The starting design is a 119-residue nanobody set against a helical surface of a DUF4351 domain-containing protein from Nostocaceae. All structures and binding changes described here are computational predictions, not experimental observations.

Target sequence: MHIVTNWMEEGIEQGRRQGFELGINRGIEREKKLIVHLIKKKLGTIDAELETQIISLNLNVVERLAEATFDFSTVEDLRNWLDNL

Starting nanobody: QVQLVESGGGLVQAGGSLRLSCAASGSISGIINMGWYRQAPGKQRELVATIFNNGKIVYADSVKGRFTISRDNAKNTVYLQMNSLKPEDTAVYYCRHLKNTDDDAVGYWGQGTQVTVSS

Predicted complex (target, then binder):
């Protein structure tokens, strides 16, 4: 059995945790950008304020927005959905 | 829960100025943006200005150059300085904070403050 020293073990785990967190955040950002792109394909151009707001929401909320977008007809439907959070 | 209280509305002549305040209390961690909306009689509520937690600011085109949004984090207060007011700015002004929670997001609205701009 090989045991790494306490300070080395803490350093390795800290580095691994930081790298994992960065990877998760990158994946979340990419998924939100894809959802925004799909919304734009359905609804057309959306204001920068709306896009910034969507990207700032928790991923679970953005995924619920993506599902709701199937029922949207106009950008105003998107705005109303966000204003009723 | 977040509670929002607006103040600073009133009657003012065209060309005048008003400063709106929105004081927030309660659980204020996780705020994404803080903004002002307005609703004139017979019209839909519209965004006026918003400031995001990262400092980005967005204005409606109709108020750019006349209105300025700012915040005082020590007082948990957001301001809207309204200069060069026009009769078209007459509306009830609402403060809104959008907050991320655990797996959700919640918008909080103030009760509104009336702004009336006479010609």
């Amino acid at each position: 059995m090989h045991i790494v020293t306490n300070w080395m073990e803490e350093g390795i785990e800290q580095g691994r945790r930081q790298g994992f967190e960065l990877g998760i955040n990158r994946g979340i950002e990419r998924e939100k950008k894809l959802i925004v792109h799909l919304i734009k394909k359905k609804l057309g151009t959306i204001d920068a304020e709306l896009e910034t707001q969507i990207i700032s929401l928790n991923l679970n909320v953005v995924e619920r927005l993506a599902e709701a977008t199937f029922d949207f007809s106009t950008v105003e439907d998107l705005r109303n959905w966000l204003d009723n959070l | 829960q977040v509670q929002l209280v607006e103040s600073g509305g009133g009657l003012v002549q065209a060309g005048g100025s008003l400063r709106l305040s929105c004081a927030a209390s309660g659980s204020i961690s996780g705020i994404i943006n803080m903004g002002w909306y307005r609703q004139a009689p017979g019209k839909q509520r519209e965004l006026v200005a918003t400031i995001f937690n990262n400092g980005k600011i967005v204005y409606a085109d109709s108020v750019k150059g006349r209105f300025t949004i700012s915040r005082d984090n020590a007082k948990n207060t957001v301001y809207l300085q309204m200069n060069s007011l026009k009769p078209e700015d007459t509306a009830v002004y609402y403060c809104r904070h959008l907050k991320n929670t655990d797996d959700d997001a919640v918008g909080y609205w103030g009760q509104g403050t009336q702004v009336t701009v006479s010609s």

Residues are numbered sequentially along each chain, not by an antibody scheme, and all substitutions are in the binder. CDR2 and framework L47 lie against the target helix carrying E49, T52 and Q53, while CDR1 I32 rests on target S56 and L57. CDR3 follows the target's L57–N58 loop, forms a salt bridge from D104 to target R64, and reaches the target's C-terminus.

Trial 1, F52L in CDR2, leaves predicted binding about the same. The phenylalanine lies against target T52 and Q53, whereas leucine meets E49 and Q53 in a shifted pose that costs binder L47 and L98 some packing. The starting design remains the running best.

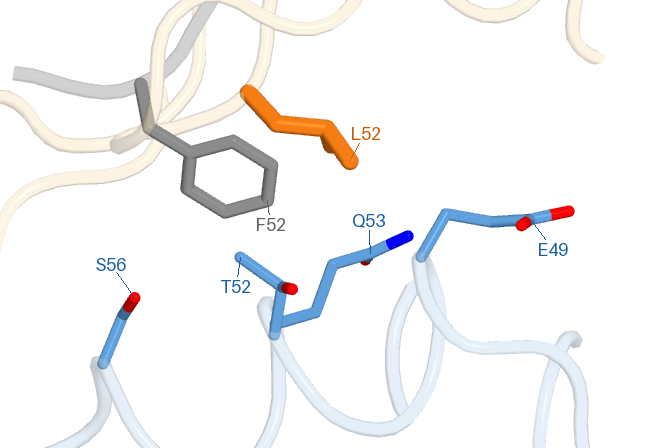
F52L beside target E49, T52, Q53 and S56, with the old side chain gray, the new one orange and target residues blue. Only one of the repeated predictions is pictured each time, with dashes for its possible hydrogen bonds; the discussion ignores those that don't recur across predictions.

In trial 2, F52W is predicted to impair binding greatly and is dropped. The variant cannot be placed reliably on the target. The larger indole may fit poorly where phenylalanine meets target T52 and Q53.

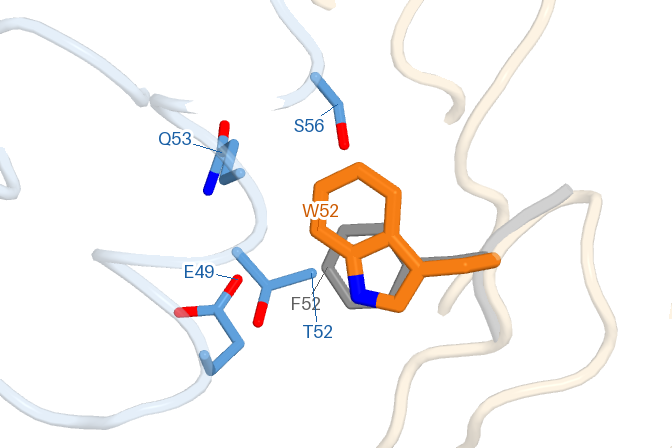
F52W laid onto the earlier pose, with target E49, T52, Q53 and S56.

Trial 3 makes L98N in CDR3, and the predicted effect is strongly negative. Leucine sits among target Q53, L57 and L85, while the variant finds no dependable pose. A polar amide probably suits this largely nonpolar patch poorly, and leucine stays.

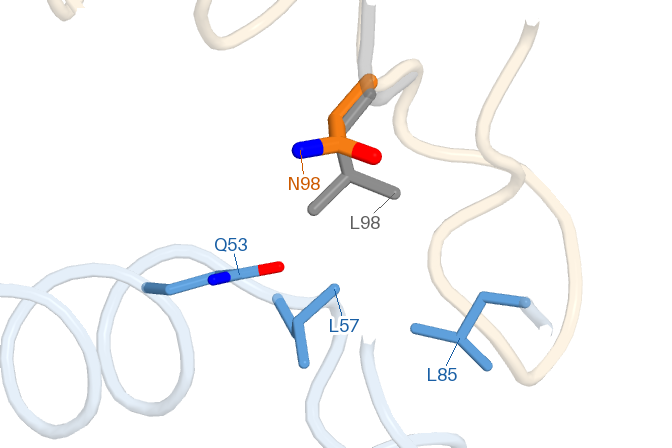
L98N laid onto the earlier pose, with target Q53, L57 and L85.

With A105M in trial 4, the modelled interaction gets much weaker. This CDR3 alanine rests on target V61, and no convincing complex emerges with methionine, suggesting little room for a long side chain. Alanine is retained.

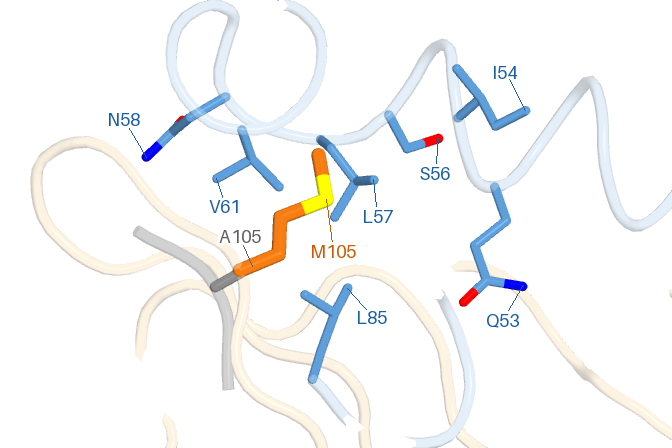
A105M laid onto the earlier pose, near target residues including L57, N58 and V61.

Trial 5, N33L in CDR1, is predicted to improve binding. Asparagine only grazes target Q53, but leucine settles against it, plausibly covering the nonpolar portion of the glutamine side chain. This variant becomes the running best.

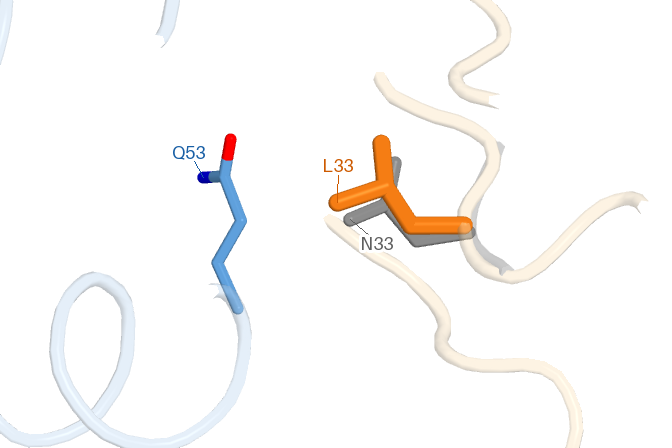
N33L beside target Q53.

Trial 6 adds V58F in CDR2, and predicted binding is stronger. Valine reaches only target E49, whereas the ring spans A48, E49 and T52. The broader coverage of the helix appears to outweigh a lost hydrogen bond from binder K56 to target T52, and the substitution is carried forward.

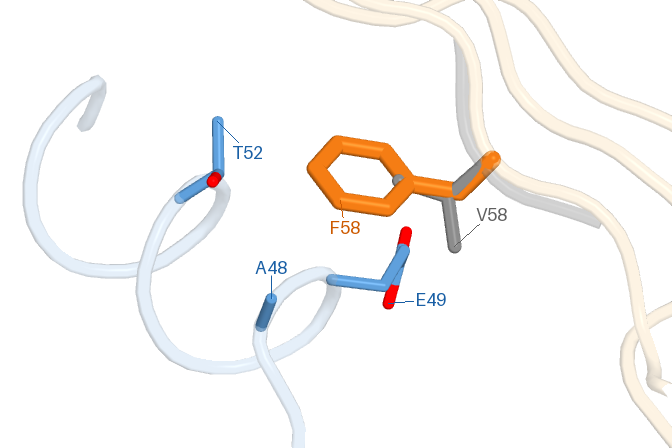
V58F beside target A48, E49 and T52.

In trial 7, N53D has essentially no predicted effect and is not kept. Neither side chain at this CDR2 position makes lasting contact with the target, which may be why the added charge matters little.

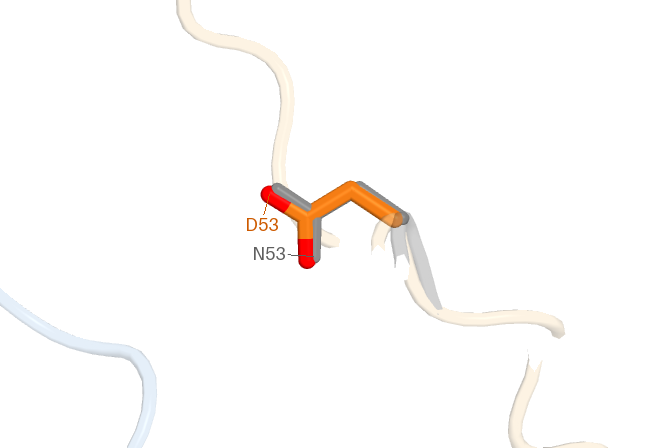
N53D, with no target residue close enough to draw.

Trial 8 repeats F52L on the running best, and the variant is predicted to bind worse. In this background, phenylalanine contacts target E49 as well as T52 and Q53. Leucine loses the E49 contact, and binder T50 loses its hydrogen bond to that residue. A new bond from binder N53 to target S56 apparently does not compensate. Leucine did reach E49 in trial 1, which may explain the different outcomes. Phenylalanine stays.

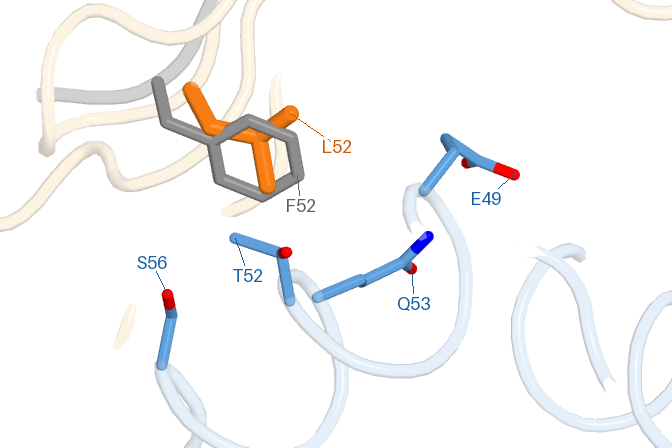
F52L beside target E49, T52, Q53 and S56.

For F52I in trial 9, the predicted effect is negative. Isoleucine likewise keeps target T52 and Q53 but gives up E49, and the bond from binder T50 disappears again. Although binder R96 gains a salt bridge to target D83, the substitution is discarded.

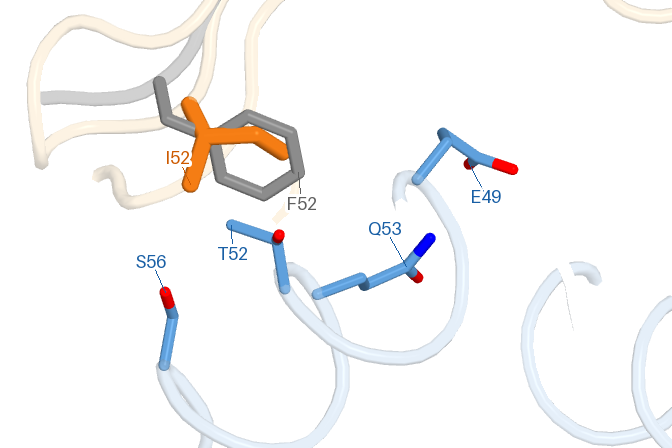
F52I beside target E49, T52, Q53 and S56.

Trial 10, F52L+V106R, is predicted to impair binding and is set aside. Leucine brings the same losses at target E49 as in trial 8, while the CDR3 arginine, like valine, merely brushes target L85. There is no sign that it offsets those losses.

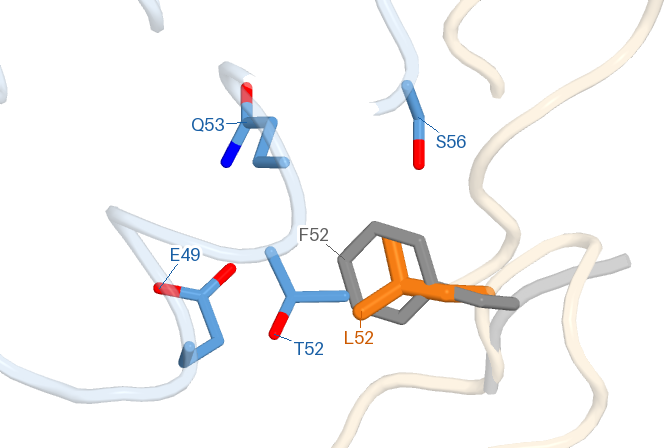
The F52L substitution of this pair, with target E49, T52, Q53 and S56.

Trial 11 introduces V106W, and predicted binding is far weaker. Valine has only glancing contact with target L85, and the variant has no reliable pose, so contacts do not explain the result. The bulky ring might disturb the shape of CDR3. Valine is retained.

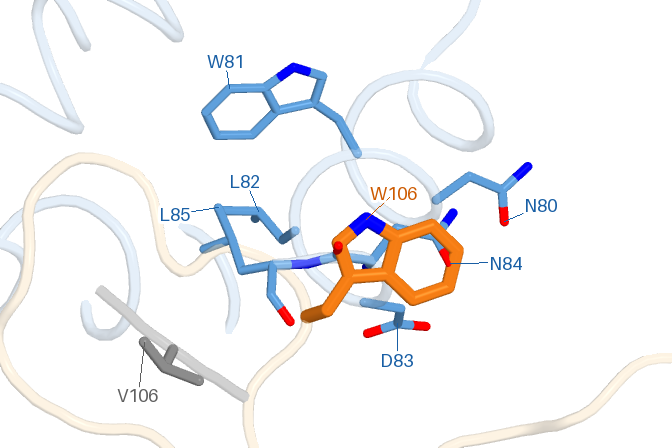
V106W laid onto the earlier pose, with target N80 through L85.

With F52L+F58Y in trial 12, the modelled interaction gets weaker. Leucine now contacts only target T52, and tyrosine only target E49. Binder L47 and W109 lose their contacts, while binder Y37 and K56 gain hydrogen bonds. Since F52L alone is already unfavorable in this background, the tyrosine's share is unclear. Neither substitution is kept.

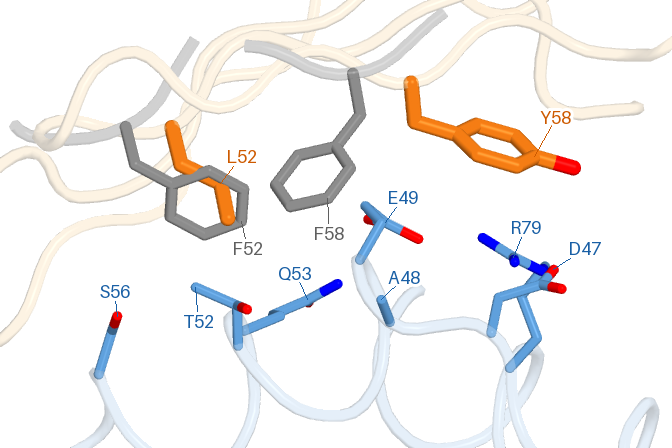
F52L+F58Y near target residues including A48, E49, T52 and Q53.

Trial 13, L98V, leaves predicted binding largely unchanged. The shorter valine only skims target Q53, L57 and L85, where leucine fits closely. Taken with L98N, this suggests that nonpolar character matters more here than tight packing. The running best keeps leucine.

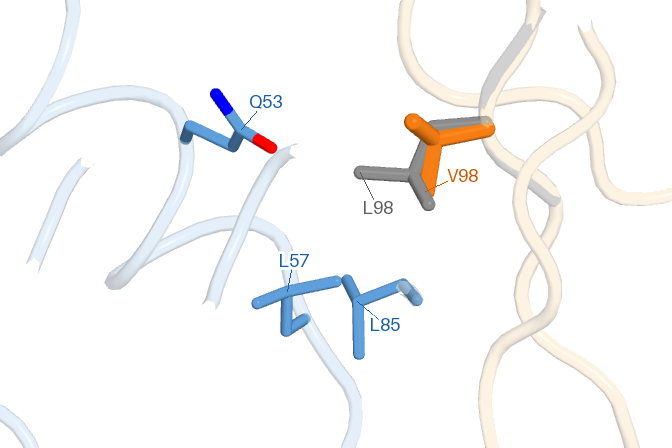
L98V beside target Q53, L57 and L85.

In trial 14, I28L+F52Y is predicted to bind better. Tyrosine preserves the ring's packing against target E49, T52 and Q53, and adds hydrogen bonds to the E49 side chain and the backbone of E49 and Q53. Binder R96 also gains a salt bridge to target D83. Position 28 in CDR1 has no persistent target contact before or after, so tyrosine is the likelier contributor, although no variant isolates it. Both substitutions enter the running best.

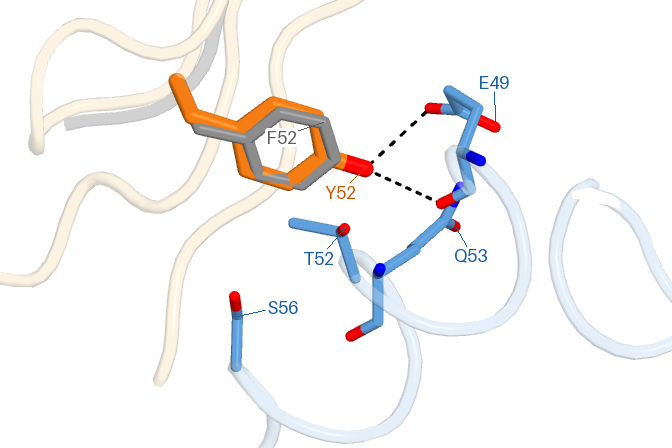
The F52Y substitution of this pair, with target E49, T52, Q53 and S56.

Trial 15 combines Y52W+N54F, with a strongly negative predicted effect. Tryptophan lies against target T52, Q53 and S56, abandoning E49 and the tyrosine's hydrogen bonds. Binder position 54, previously out of steady contact, just grazes target T52 and S56, and CDR1 loses packing against target L57 and Q53. The result echoes F52W, but the two substitutions cannot be separated, and both are dropped.

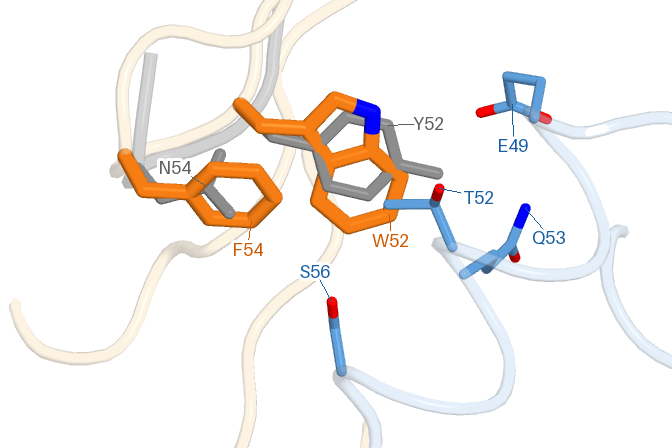
Y52W+N54F beside target E49, T52, Q53 and S56.

Trial 16, N100Q in CDR3, is predicted to impair binding. Glutamine keeps the asparagine's packing and its hydrogen bonds to the backbone of target S56 and N58, and adds another to N58. Binder Y52 gains contact with target S56, but binder I32 leaves target L57, R96 loses its salt bridge, and D104 loses its backbone bond to target N58. The extra methylene may push neighboring residues out of position. Asparagine stays.

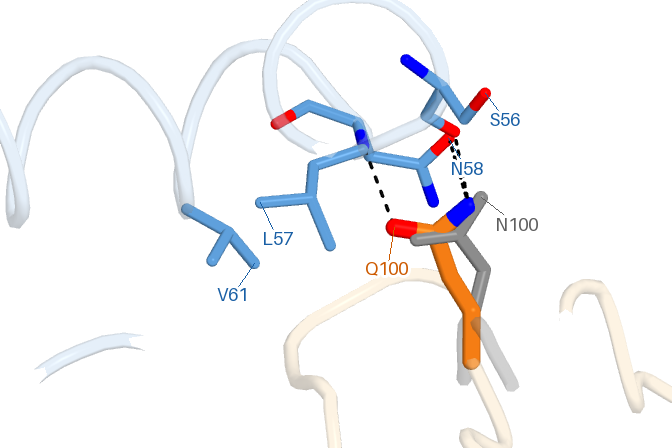
N100Q beside target S56, L57, N58 and V61.

With D103N in trial 17, the modelled interaction is about as strong as before. The CDR3 aspartate hardly meets target N58 and N60, while asparagine hydrogen-bonds to N60, perhaps too exposed a bond to matter. The substitution is not adopted.

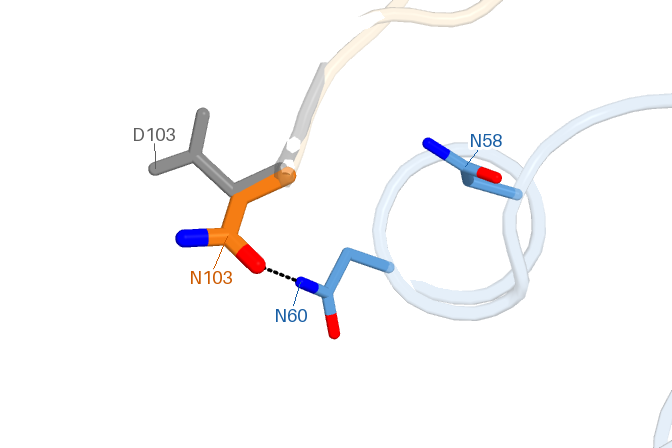
D103N beside target N58 and N60.

In trial 18, F58Q is predicted to bind much worse and is rejected. Glutamine retains contact with target E49 but loses A48 and T52. Together with V58F, this points to the value of a broad nonpolar face on this part of the helix.

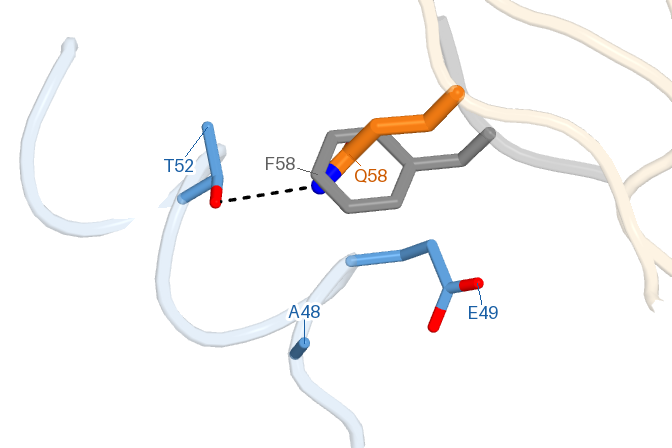
F58Q beside target A48, E49 and T52.

The best design overall is that of trial 14, carrying I28L+N33L+F52Y+V58F. It is predicted to bind far better than the starting design, and its interface is modelled with confidence.

Final nanobody: QVQLVESGGGLVQAGGSLRLSCAASGSLSGIILMGWYRQAPGKQRELVATIYNNGKIFYADSVKGRFTISRDNAKNTVYLQMNSLKPEDTAVYYCRHLKNTDDDAVGYWGQGTQVTVSS

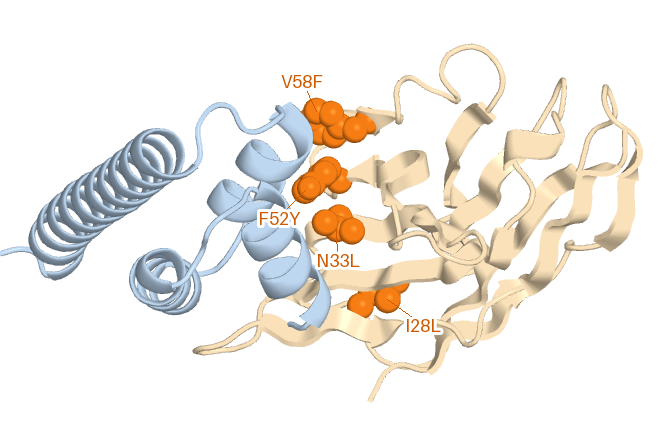
The final complex, with the target pale blue, the binder pale orange and side chains that differ from the start as orange spheres.

The predictions favor a binder that covers the target helix from A48 to Q53 with leucine at binder position 33, phenylalanine at 58 and a single aromatic ring at 52. Tyrosine appears best suited to 52, pairing packing with hydrogen bonds, although it is tested only alongside I28L. In CDR3, they favor leucine or valine at 98, asparagine at 100 against the target loop, and a small alanine at 105 against target V61. Binder R96 and D104 supply salt bridges to target D83 and R64, but neither is varied. The predictions argue against tryptophan at binder position 52 or 106, methionine at 105, glutamine at 100, and polar amides at 58 or 98. Once L33 and F58 are in place, aliphatic residues at 52, which lose contact with target E49, are also best avoided.